Side-chain substitutions in a nanobody directed at a HicB family antitoxin

The target, a HicB family antitoxin from Microbacterium sp., had the sequence: MLVRVPIDHHNLYERKAEELGIPLGSWVTMQLAELYDLPIPEYIHEELAAAEQRRRADESRQELPMPRTA

The starting binder, a nanobody of 122 residues, had the sequence: QVQLQESGGGLVQAGGSLRLSCAVSGSVSNIGVVGWYRQAPGKQREFVASISRSGNINYRDSVKGRFTISRDNAKNTVYLQMNSLKPEDTAVYYCNALSRGARSRLLDDAYWGQGTQVTVSS

The site was largely helical and rich in acidic residues, with a loop running from Asp37 to Ile40. The binder's CDR2 lay against that loop, its CDR3 covered target Trp27, Met30, Gln31, Glu34 and Leu48, and its framework met the stretch from Glu42 to Arg56. Residues were numbered sequentially along each chain, without an antibody numbering scheme.

All structures and binding outcomes described here were computed, and none was measured. Substitutions were made in the binder, and each candidate was compared with the reference, the best design up to that point. They were carried forward only when a candidate became the reference.

The model suggested that changing valine 33 to leucine, asparagine 56 to glycine and leucine 98 to alanine left affinity far lower. No reliable complex emerged. Asn56 had hydrogen-bonded to the backbone of target Asp37, and Leu98 had rested on target Leu48, so shortening both probably removed support at separate points.

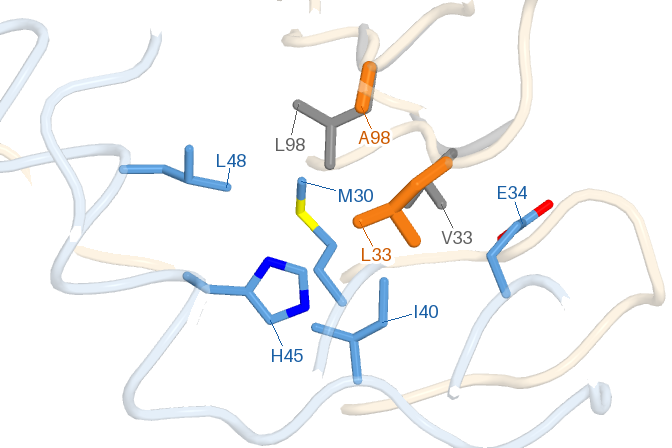
Valine 33 to leucine and leucine 98 to alanine near target Glu34, Ile40 and Leu48, with old side chains gray, new ones orange and target residues blue. In every panel, a dashed line is a polar contact in that particular model; a bond that most other predictions lack is treated as absent in the text.

Predicted binding after changing serine 50 to glycine, leucine 106 to isoleucine and leucine 107 to glutamine was much weaker, and the pose was uncertain. Ser50 had hydrogen-bonded to target His45, while Leu106 had lain on target Trp27 and Gln31, and Leu107 on Met30 and Glu34. A polar amide may have been a poor partner for the methionine.

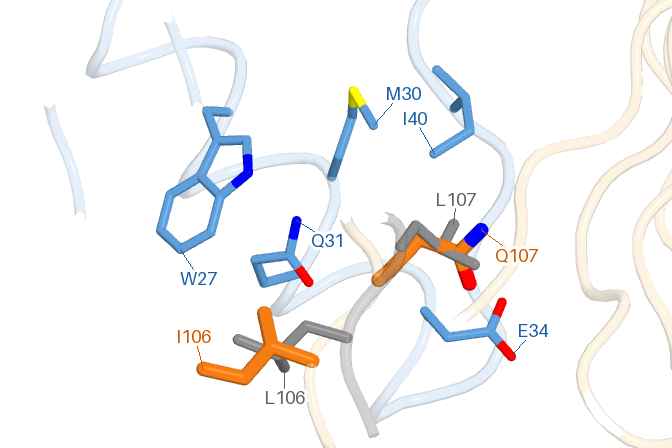
Leucine 107 to glutamine and leucine 106 to isoleucine near target Trp27, Met30, Gln31 and Glu34.

Changing serine 54 to proline, leucine 106 to tyrosine and aspartate 109 to proline was expected to weaken binding greatly. The binder could not be placed with confidence. Proline could not supply the hydrogen bond that Ser54 had made to target Asp37, and two prolines may also have distorted the loops.

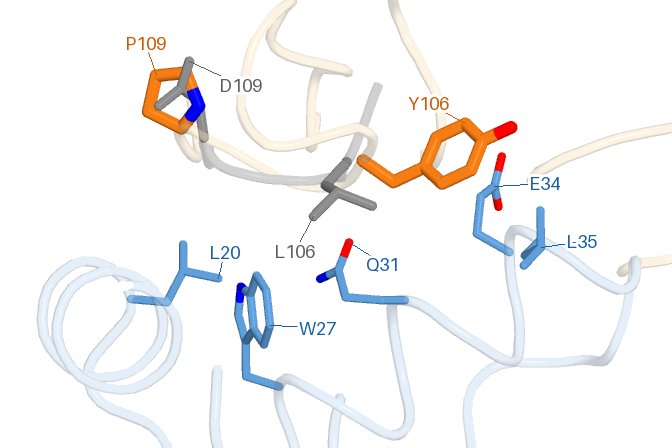
Leucine 106 to tyrosine and aspartate 109 to proline near target Leu20, Trp27 and Gln31.

The candidate with serine 54 to arginine, asparagine 56 to valine and alanine 110 to valine was predicted to bind more tightly, and became the reference. Arg54 replaced a hydrogen bond to target Asp37 with a salt bridge. Val56 gave up the backbone hydrogen bond but packed against target Asp37 and Pro39, while Val110, like the alanine, only grazed target Leu20. Pairing the acid and covering the proline plausibly explained the gain, although no substitution was tested alone.

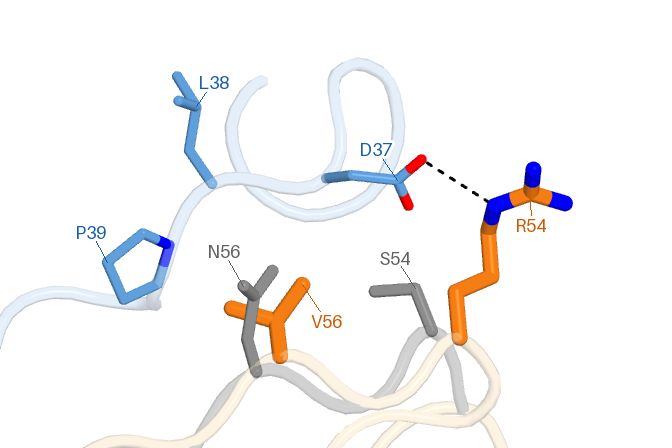
Asparagine 56 to valine and serine 54 to arginine beside target Asp37, Leu38 and Pro39.

The model suggested that changing valine 56 to arginine, leucine 98 to tryptophan and aspartate 109 to methionine lowered affinity. The new arginine formed a salt bridge with target Asp37, and Trp98 reached beyond target Leu48 to Met30, Ile40 and Ile44. However, binder Asn58 lost its contact with target Pro39 and its hydrogen bond to the Ile40 backbone. The larger side chains may have gained their contacts at a neighbor's expense.

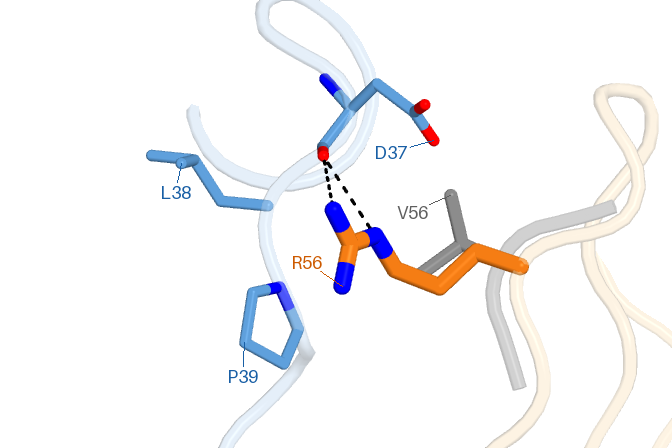
Valine 56 to arginine beside target Asp37, Leu38 and Pro39.

Computed binding after changing leucine 107 to isoleucine, aspartate 108 to alanine and aspartate 109 to alanine was stronger, and this candidate became the reference. Ile107 retained the packing on target Met30 and Glu34 and the backbone hydrogen bond to Gln31. Ala108 gave up a salt bridge to target Lys16, and both alanines merely brushed Leu20. The contacts did not explain the gain, though shedding two negative charges may have suited the acidic target.

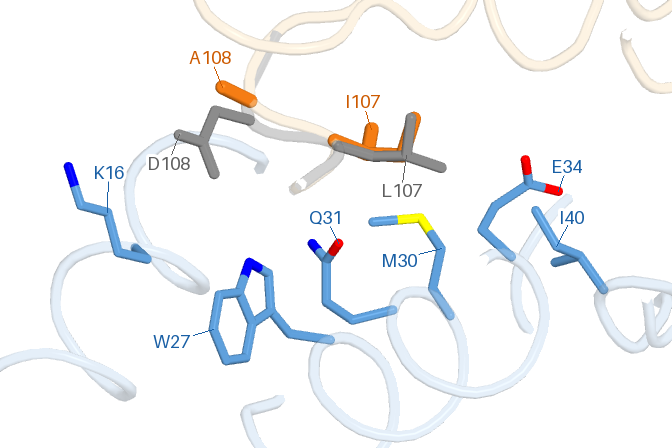
Leucine 107 to isoleucine and aspartate 108 to alanine near target Lys16, Met30, Gln31 and Glu34.

Changing leucine 98 to serine, isoleucine 107 to leucine and valine 110 to leucine was expected to make binding much weaker. Leu107 preserved the contacts at its position, but the small, polar Ser98 no longer reached target Leu48. Leu110 now packed there instead, which apparently did not compensate.

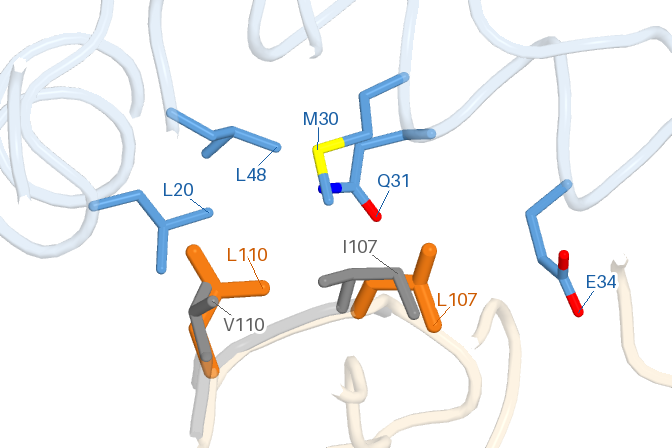
Isoleucine 107 to leucine and valine 110 to leucine near target Met30, Glu34 and Leu48.

The candidate with serine 50 to lysine, leucine 106 to valine and isoleucine 107 to glutamate was predicted to bind far less tightly, with no dependable pose. Glu107 would have put a negative charge beside target Glu34, and Lys50 a long, charged chain where serine had met target His45. Either could have disrupted the interface, as could reduced coverage of target Trp27 by Val106.

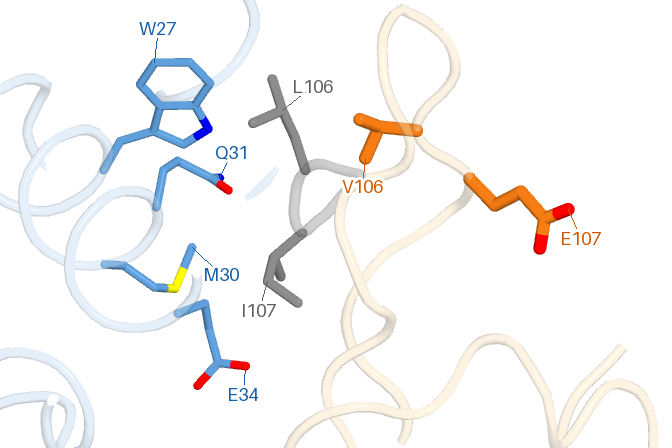
Isoleucine 107 to glutamate and leucine 106 to valine, overlaid on the reference pose, near target Trp27, Met30 and Glu34.

The model suggested that changing glycine 32 to glutamate, serine 50 to aspartate and tyrosine 59 to arginine left affinity far lower. Asp50 still hydrogen-bonded to target His45, and Arg59 made no lasting contact where tyrosine had skimmed target Glu42. Glu32, however, sat close to target Glu34, making charge repulsion a likely contributor.

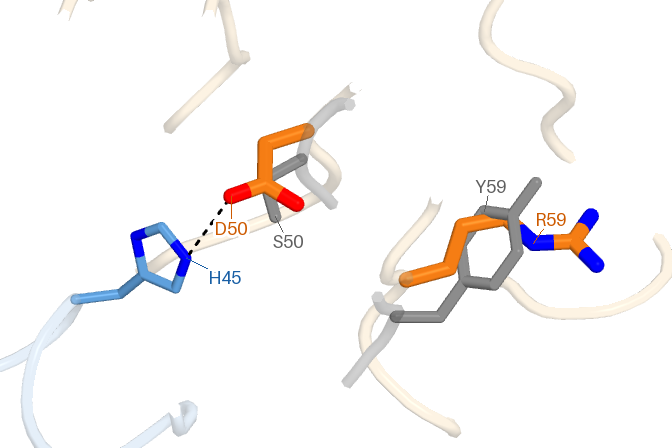
Serine 50 to aspartate and tyrosine 59 to arginine, shown with target His45.

Predicted binding after changing serine 52 to leucine, leucine 98 to aspartate and isoleucine 107 to phenylalanine was much weaker. The model found no convincing arrangement of the chains. Aspartate would have been costly to bury against target Leu48, and the bulkier residues at 52 and 107 may have crowded target Glu34.

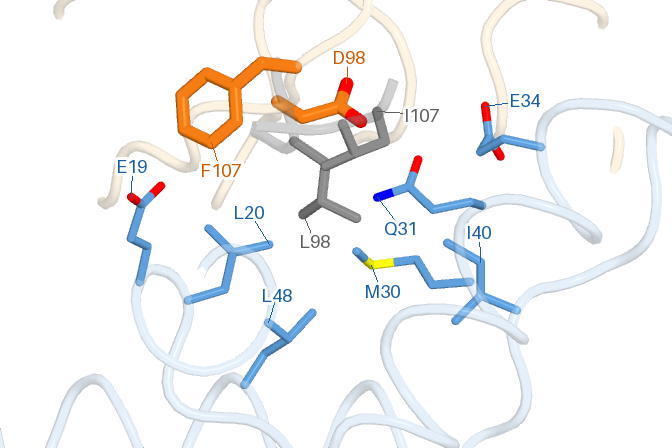
Isoleucine 107 to phenylalanine and leucine 98 to aspartate, overlaid on the reference pose, near target Met30, Glu34 and Leu48.

Changing arginine 54 to tyrosine, isoleucine 107 to leucine and alanine 108 to proline was expected to weaken binding sharply, and the pose was unresolved. Leu107 had been accommodated in earlier complexes. The likelier causes were loss of the charge paired with target Asp37 and the constraint that proline placed on CDR3.

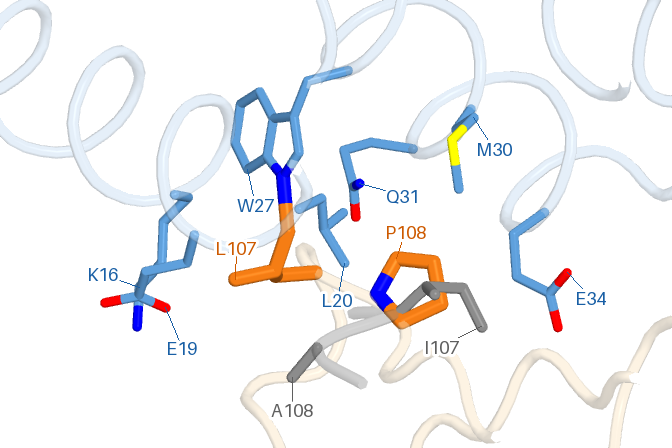
Isoleucine 107 to leucine and alanine 108 to proline near target Leu20, Met30, Gln31 and Glu34.

The candidate with valine 33 to isoleucine, arginine 54 to glycine and leucine 106 to isoleucine was predicted to bind less tightly. Ile33 lay on target Ile40, whereas Val33 in the reference lay on Glu34. Gly54 lost the salt bridge to target Asp37, and Ile106 kept target Gln31 but lost Trp27. A new hydrogen bond from binder Ser52 to Asp37 seemed insufficient to offset these losses.

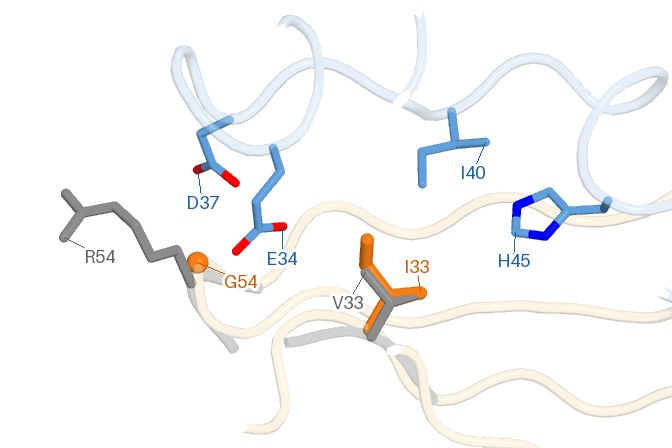
Valine 33 to isoleucine and arginine 54 to glycine near target Glu34, Asp37 and Ile40.

The model suggested that changing arginine 54 to lysine, isoleucine 107 to leucine and alanine 109 to glycine reduced affinity. Lys54 and Leu107 reproduced their predecessors' contacts, Gly109 lost only a glancing touch on target Leu20, and binder Arg100 gained a salt bridge to target Glu34. The contacts left the decline unexplained, although glycine may have loosened CDR3.

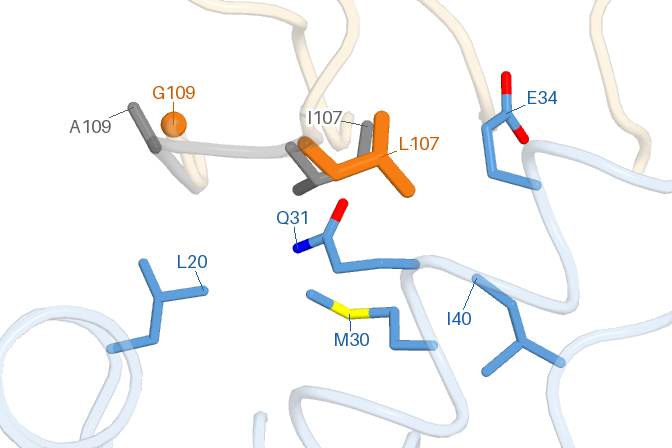
Isoleucine 107 to leucine and alanine 109 to glycine near target Leu20, Met30 and Glu34.

Computed binding after changing serine 50 to aspartate, valine 56 to methionine and isoleucine 107 to valine was much weaker. All three kept their partners, and Met56 added target Leu38. Elsewhere, binder Phe47 and Arg60 lost their bonds to target Glu46, and binder Asn58 its hydrogen bond to target Ile40. This suggested a shift in the interface, perhaps because Asp50 brought negative charge toward an acidic helix.

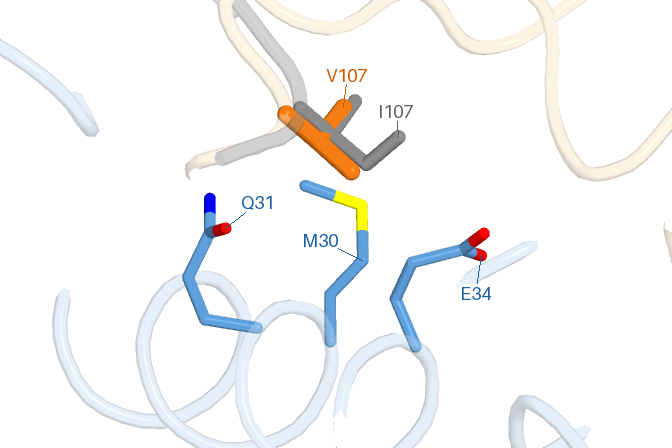
Isoleucine 107 to valine beside target Met30, Gln31 and Glu34.

Changing arginine 53 to serine, serine 99 to valine and arginine 105 to glycine was expected to make binding tighter, and this candidate became the reference. None of these positions made steady contact with the target before or after. Binder Arg100 gained a salt bridge to target Glu34 and binder Gly113 a backbone hydrogen bond to target Arg56, while binder Ser50 lost its bond to target His45. The benefit was probably indirect, perhaps through loop shape, and it came despite the removal of two positive charges.

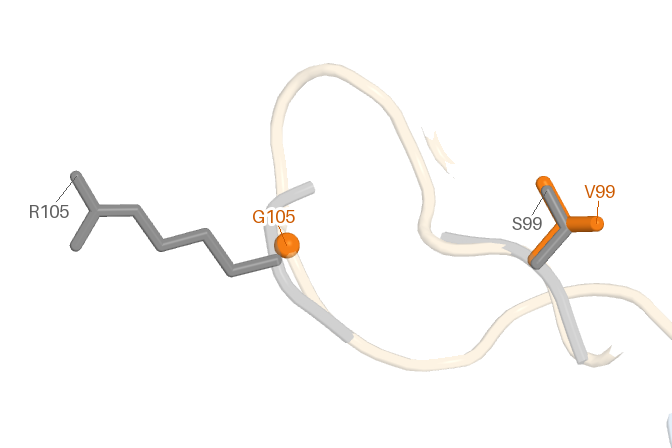
Arginine 105 to glycine and serine 99 to valine, with no target residue close enough to be drawn.

The candidate with valine 33 to lysine, arginine 54 to lysine and isoleucine 107 to threonine was predicted to bind far less tightly and had no trustworthy pose. Lys54 had previously maintained the salt bridge to target Asp37. Suspicion therefore fell more on Thr107, a smaller and more polar partner for target Met30, and on Lys33, which may not have fitted where valine had rested against target Glu34.

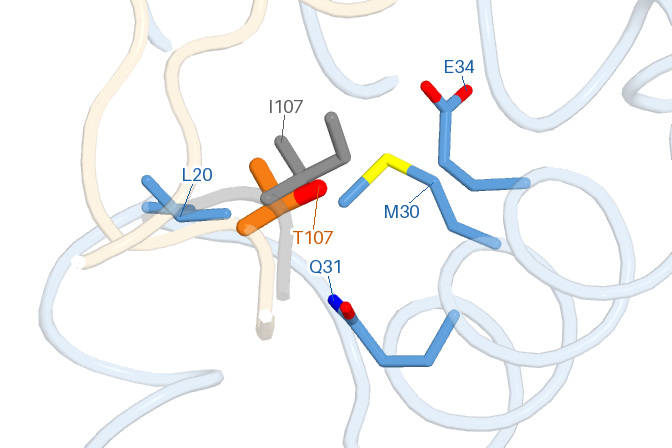
Isoleucine 107 to threonine near target Met30, Gln31 and Glu34.

The model suggested that changing leucine 98 to alanine, alanine 109 to leucine and valine 110 to tyrosine left affinity far lower. Ala98 lost contact with target Leu48, and Leu109 still only grazed target Leu20. Tyr110 packed on target Met30 and Leu48, but once again a larger residue at 110 did not appear to make up for a small one at 98.

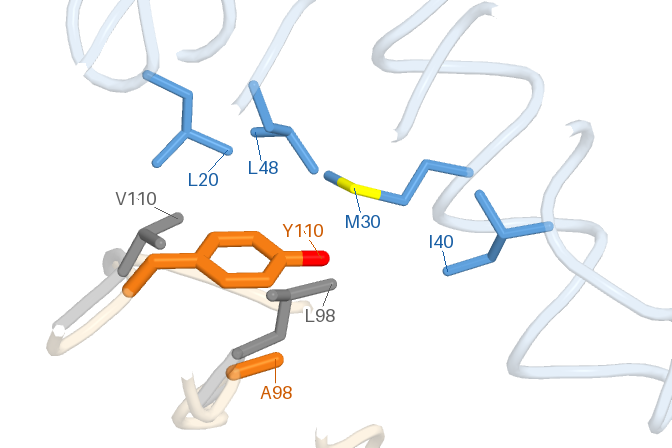
Valine 110 to tyrosine and leucine 98 to alanine near target Met30, Ile40 and Leu48.

The best design was thus the one that added Ser53, Val99 and Gly105 to the previously retained Arg54, Val56, Ile107, Ala108, Ala109 and Val110. It had a confidently modelled interface and was predicted to bind far better than the starting binder.

Its sequence was: QVQLQESGGGLVQAGGSLRLSCAVSGSVSNIGVVGWYRQAPGKQREFVASISSRGVINYRDSVKGRFTISRDNAKNTVYLQMNSLKPEDTAVYYCNALVRGARSGLIAAVYWGQGTQVTVSS

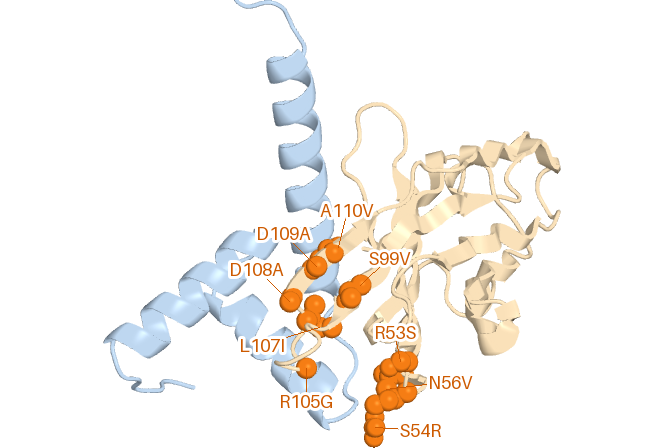
The final complex, with the target pale blue, the binder pale orange and side chains that differ from the start shown as orange spheres.

Because substitutions were always made in groups, the preferences at single positions remained inferences. The predictions favored medium-sized aliphatic side chains on the target's hydrophobic surface: Leu98 on target Leu48, Leu106 on Trp27 and Gln31, Ile107 on Met30 and Glu34, and Val56 on Pro39. Every candidate that replaced Leu98 or Leu106 fared worse. Positive charge was favored where it met an acid, with binder Arg54 at target Asp37, Arg100 at Glu34 and Arg60 at Glu42 and Glu46. Binder Tyr37, Phe47 and Trp112, never varied, supplied aromatic packing along the target helix from Glu42 to Glu52, and binder Asn58 held the backbone of target Ile40.

The predictions disfavored candidates with acidic residues at binder positions 32, 50, 98 or 107, small or polar residues at 98, polar residues at 107, or new prolines in CDR2 or CDR3. They also favored keeping Val33 and Ser50, and larger side chains were no advantage when their added contacts came with the loss of existing ones.